Reading a nanobody interface with the Shigella flexneri pilotin

An aspartate on a helix of the type 3 secretion system pilotin from Shigella flexneri stands out in the site considered here, a negative charge right beside a run of hydrophobic residues. We follow a nanobody against this site as it is mutated step by step. Every structure is a prediction, and every verdict on binding is computed from those structures rather than measured.

Target: CALKSSSNSEKEWHIVPVSKDYFSIPNDLLWSFNTTNKSINVYSKCISGKAVYSFNAGKFMGNFNVKEVDGCFMDAQKIAIDKLFSMLKDGVVLKGNKINDTILIEKDGEVKLKLIRGI

Starting nanobody: QWQLVESGGGLVQAGGSLRLSCTASGFALSLVDVGWYRQTAGNEREWVAFINTNGNTNYADSVKGRFTISRDNAKNTVYLQMNSLKPEDTAVYYCATILVIGGRPSKYWGQGTPVTVSS

Predicted structure:
Amino acid sequence: CALKSSSNSEKEWHIVPVSKDYFSIPNDLLWSFNTTNKSINVYSKCISGKAVYSFNAGKFMGNFNVKEVDGCFMDAQKIAIDKLFSMLKDGVVLKGNKINDTILIEKDGEVKLKLIRGI
Amino acid sequence: QWQLVESGGGLVQAGGSLRLSCTASGFALSLVDVGWYRQTAGNEREWVAFINTNGNTNYADSVKGRFTISRDNAKNTVYLQMNSLKPEDTAVYYCATILVIGGRPSKYWGQGTPVTVSS
Repeated sequence: CALKSSSNSEKEWHIVPVSKDYFSIPNDLLWSFNTTNKSINVYSKCISGKAVYSFNAGKFMGNFNVKEVDGCFMDAQKIAIDKLFSMLKDGVVLKGNKINDTILIEKDGEVKLKLIRGI
Repeated sequence: QWQLVESGGGLVQAGGSLRLSCTASGFALSLVDVGWYRQTAGNEREWVAFINTNGNTNYADSVKGRFTISRDNAKNTVYLQMNSLKPEDTAVYYCATILVIGGRPSKYWGQGTPVTVSS
């Protein structure tokens, strides 16, 4: 990581589904983490999920405290969101690609989602 | 003024097929996410299928592989193709969307179309 990234601190990653189980994920969800205090926020205008995460040898785990705006999501979106937070609590493998500025989120050897750096 | 109308329900033998329609007036369905739900007497509405504005779809486990949601923007209509129907698919079927009016999200429902699957 950059020693000092004052202009780019807390850059946002867009969450893009890969597995069909996540195709109803809201398309405005953002992923932001702070490696200094190992905190993460998965959020939009309708939801904020916060955790202190662990990340060891590519294995990511976070138990999220979630607050959401009532009435903002259809059931299919809520189901996909719940699946996302449950999967992250259980643990996933993160694989980065510096060339494409993407991070793959894998569970049981299958890519479930990817994180794409905002432009 | 704004309205969702379901149609296409009826009586069908087990193993048969029906196609439900959800037509909007007063707004464009192409600009909103749409869900299909079903309800039996004495129970809460159960989510069935979902299509977002990008054309991504998701389904409840009980209908995966049998039901298909699709959109025809020219007719301002969303469809639910129901194949291999079972008696347990008997329900009143509703389409729904979320509209933001005055900055407040609200779920809008159609009046429902009944489906009866006989054994």

Numbering runs sequentially along each chain, not by an antibody scheme. The aspartate is target D75, which hydrogen-bonds with binder Y37 and forms a salt bridge with binder K107. Binder W47 and F50 lie against its helix, and binder D33 hydrogen-bonds to target Q77. CDR2 also meets the target loop around F23, while CDR3 covers target G71 to M74. The starting nanobody serves as the current lead until something surpasses it.

Step 1, N56G in CDR2, is predicted to diminish binding sharply. The asparagine rests against target F23, and with glycine the nanobody has no reliable placement. Losing that contact, or loosening the loop, may be responsible.

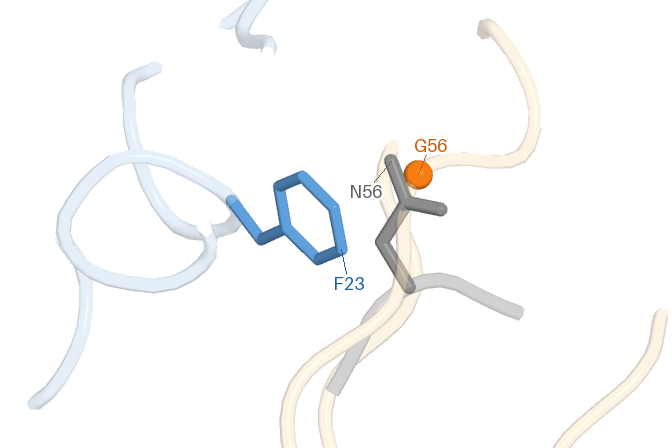
N56G beside target F23, with the old side chain in gray, the new in orange and the target in blue. These views use one predicted model apiece and draw its polar contacts as dashes; the text follows the consensus of the predictions, so the two can differ.

Step 2 combines F50W and T57L in CDR2 with T97W in CDR3, and is computed to be highly unfavorable. Binder F50 sits against target S24, M74, A76 and Q77, whereas both threonines only graze the target. All three mutations add bulk, so crowding is plausible, but the resulting pose is uncertain and none can be singled out.

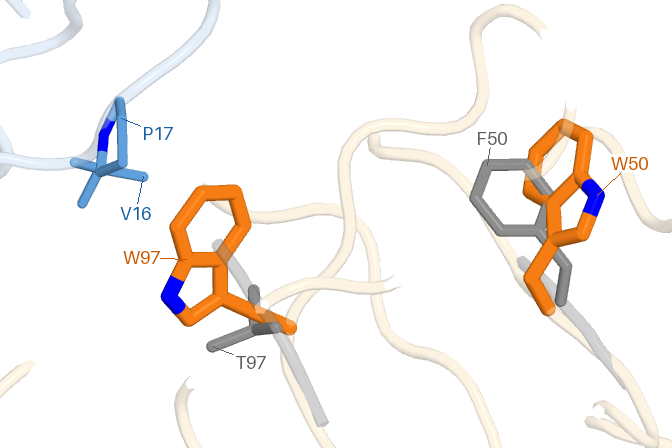
F50W and T97W with target V16 and P17, the old binder overlaid on the new pose.

Step 3 makes F50L alone, and the variant is expected to be a much weaker binder. No trustworthy pose emerges. Leucine is still hydrophobic, but probably cannot bridge the target's helix and S24 as the flat ring does.

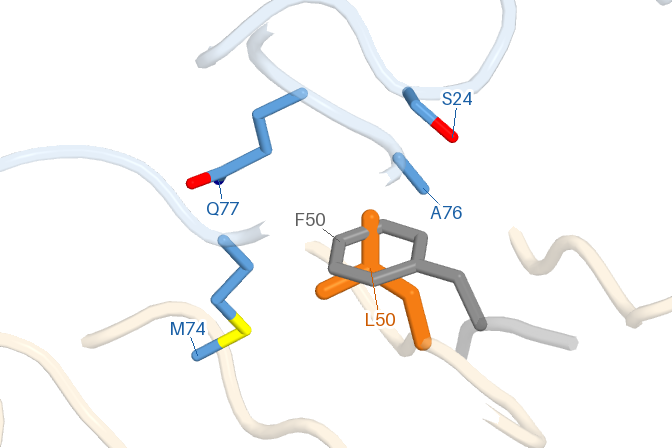
F50L with target S24, M74, A76 and Q77.

In step 4, P105M in CDR3, the predicted effect is strongly negative. Proline lies against target G71 and C72 and restricts its own backbone. Flexible methionine may give up that loop shape, though its contacts are too uncertain to read.

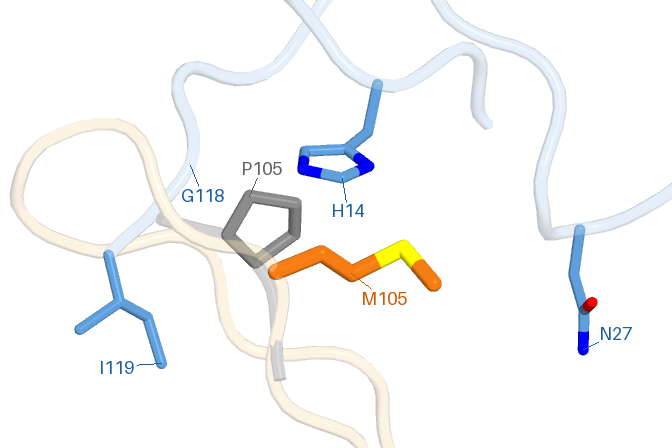
P105M with target H14, N27, G118 and I119, the old binder overlaid on the new pose.

Step 5, K107H in CDR3, is predicted to bind far more weakly. Histidine is shorter than lysine and mostly neutral, so it is unlikely to keep the salt bridge to target D75. The complex no longer takes a dependable arrangement.

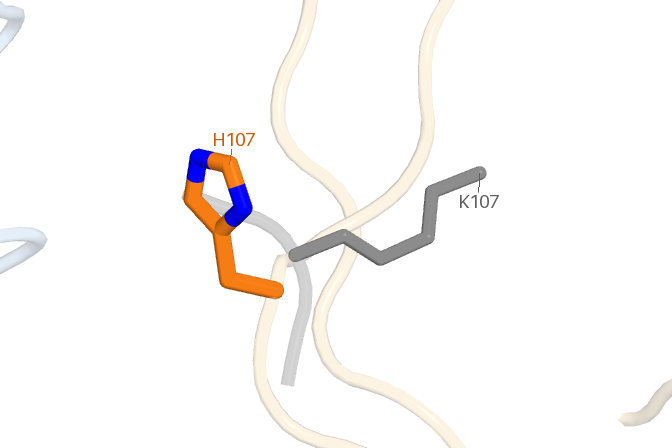
K107H, the old binder overlaid on the new pose, with no target residue near enough to draw.

Step 6, P105L, is computed to be very unfavorable. The fit against target G71 and C72 gives way to a doubtful pose. As with methionine, a longer hydrophobic side chain seems a poor substitute for the compact ring.

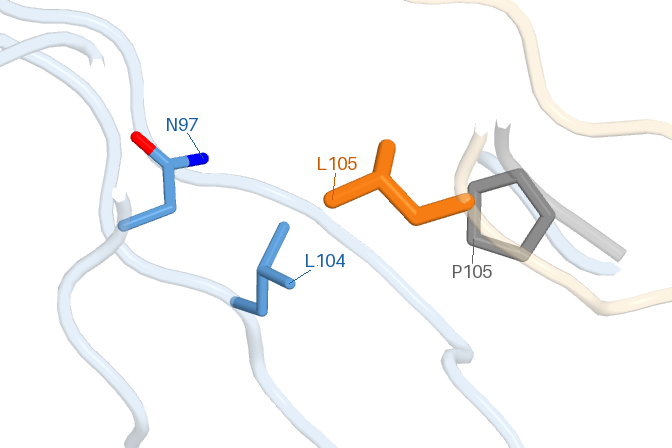
P105L with target N97 and L104, the old binder overlaid on the new pose.

Step 7 brings V34S in CDR1, N58D in CDR2 and I98F in CDR3, together predicted to diminish binding greatly. In the current lead, binder V34 brushes target M74, binder N58 hydrogen-bonds to target S24 and the D21 backbone, and binder I98 contacts target F73 and M74. A new negative charge near D21 or an oversized ring could each hurt, but no credible pose is available to separate the causes.

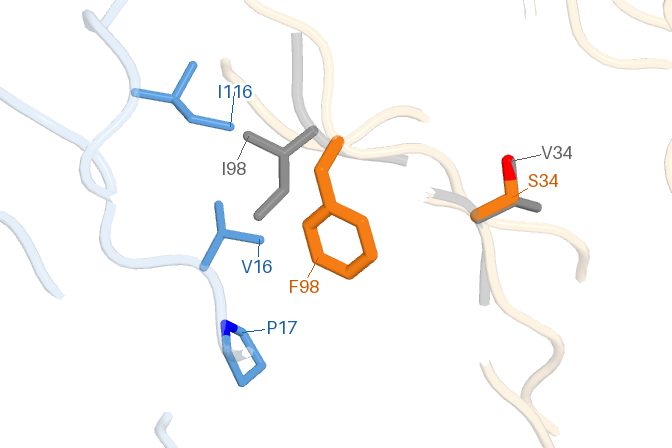
I98F and V34S with target V16, P17 and I116, the old binder overlaid on the new pose.

Step 8, A96W at the base of CDR3, is expected to give a far weaker binder. Alanine only just reaches target M74. The tryptophan variant cannot be placed with confidence, perhaps because the large ring has no room.

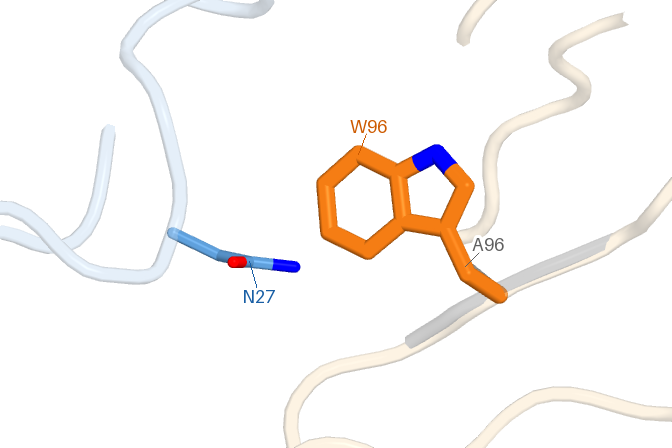
A96W with target N27, the old binder overlaid on the new pose.

For step 9, I98Y, the predicted effect is negative and large. Isoleucine nestles against target F73 and M74, while tyrosine leaves the pose in doubt. This nonpolar patch may prefer a branched aliphatic group to a long ring with a polar tip.

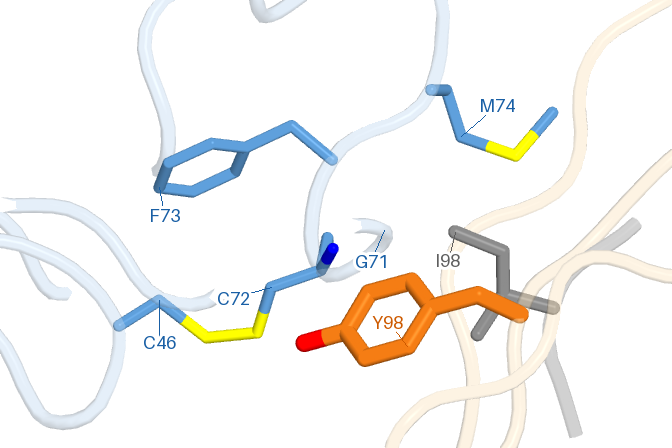
I98Y with target C46, G71, C72, F73 and M74.

Step 10, T57A, is predicted to boost binding. Threonine skims target K20 and F23, and alanine keeps only the light touch on F23, so the contacts do not explain the gain. This variant becomes the current lead.

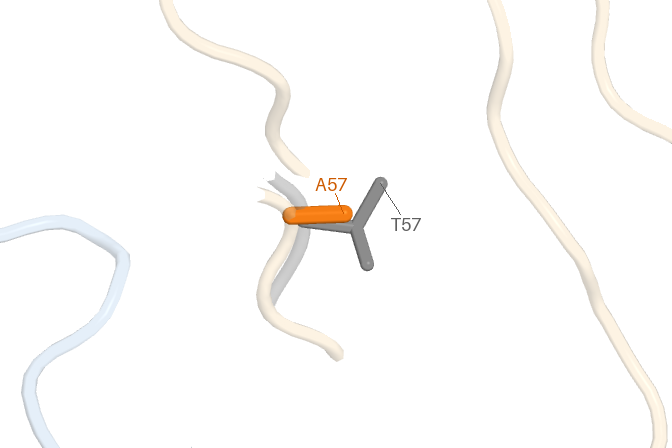
T57A, with no target residue near enough to draw.

Step 11, A96S, is predicted to bind much more weakly than the new lead. Alanine's faint contact with target M74 is replaced by an unreliable pose. Serine is barely larger, so bulk alone cannot explain both mutations here. The position may need to be both small and nonpolar.

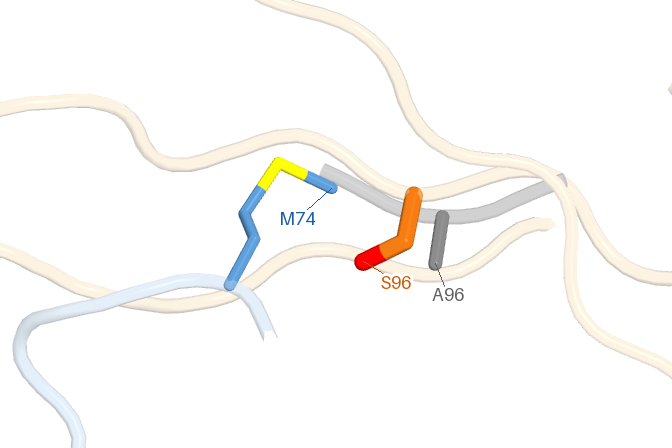
A96S with target M74.

Step 12, N56M, is computed to be favorable. Methionine retains the contact with target F23 and extends to target P17, plausibly because its long nonpolar chain suits both rings. It joins T57A in the current lead.

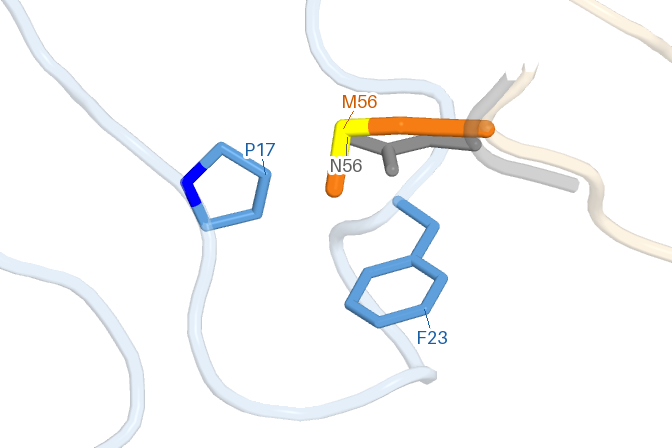
N56M with target P17 and F23.

Step 13, G102R in CDR3, is computed to be neutral. Neither residue makes lasting contact with the target. Binder P105 picks up target V69 to no evident benefit, and the mutation is not kept.

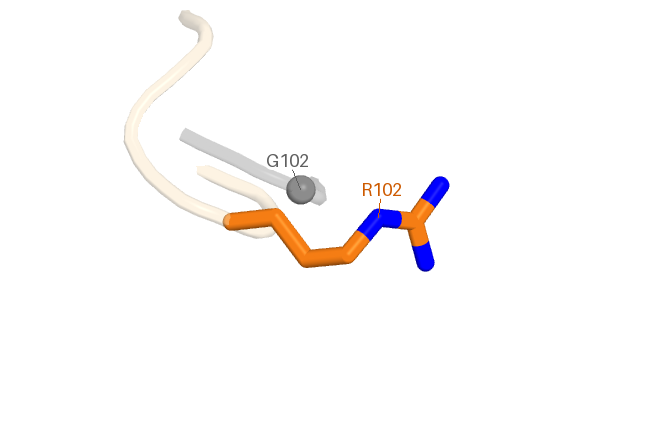
G102R, with no target residue near enough to draw.

Step 14 joins T53H and N54Q in CDR2 with P105V, and is predicted to diminish binding. Binder H53 turns a glancing contact with target N27 into a hydrogen bond, while binder Q54 loses touch with it. Binder V105 keeps target C72 but not G71, and the salt bridge from binder K107 to target D75 disappears. The losses may outweigh the new bond, and the current lead stands.

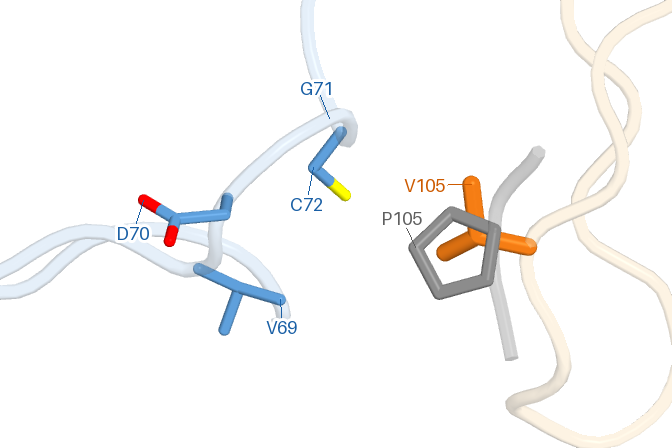
P105V with target V69, D70, G71 and C72.

Step 15 combines M56N, N58V and G102R, and is predicted to bind slightly more tightly. The restored binder N56 keeps target F23 but gives up P17. Binder N58 only grazes target K20, D21 and S24 in the current lead, whereas valine settles against F23 and S24. Binder N52 gains a hydrogen bond to the target F23 backbone, binder P105 loses target G71, and binder R102 makes no steady contact. Valine's nonpolar packing is a plausible cause, but it is never tested alone. This variant becomes the current lead.

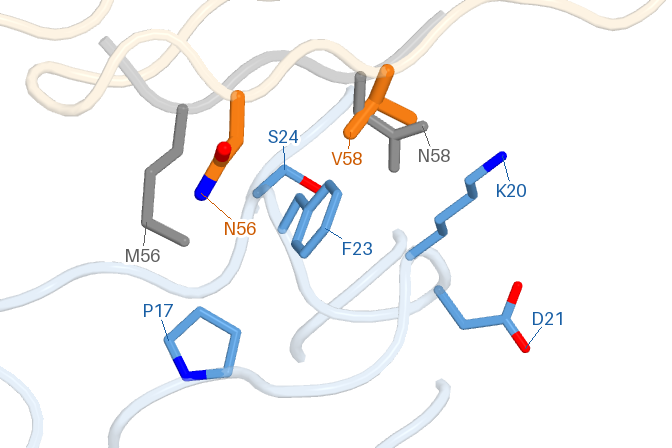
N58V and M56N with target P17, K20, D21, F23 and S24.

The best design overall thus carries T57A, N58V and G102R. It is expected to be a much stronger binder than the start, although its modelled interface is only moderately certain.

Final nanobody: QWQLVESGGGLVQAGGSLRLSCTASGFALSLVDVGWYRQTAGNEREWVAFINTNGNAVYADSVKGRFTISRDNAKNTVYLQMNSLKPEDTAVYYCATILVIRGRPSKYWGQGTPVTVSS

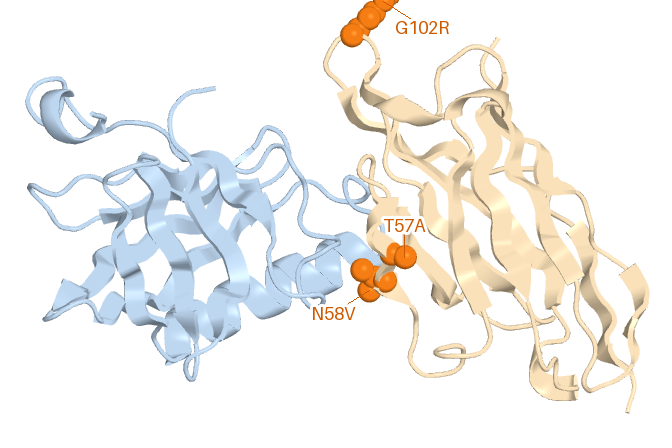
The final complex, with the target in pale blue, the binder in pale orange and side chains that differ from the start as orange spheres.

The predictions favor a binder that meets the target helix with aromatic W47 and F50, supported by hydrogen bonds from binder Y37 to target D75 and binder D33 to target Q77. In CDR3 they favor small nonpolar A96, branched I98 against target C72 to M74, and rigid P105 against target C46 and C72. Lysine is preferred to histidine at binder position 107, although its salt bridge is not among the final contacts.

The room for predicted improvement lies in CDR2, around target F23: asparagine or methionine at binder position 56, alanine at 57 and, tentatively, valine at 58. The predictions argue against glycine at 56, leucine at 50, serine or tryptophan at 96, tyrosine at 98, and longer hydrophobic chains in place of the proline at 105.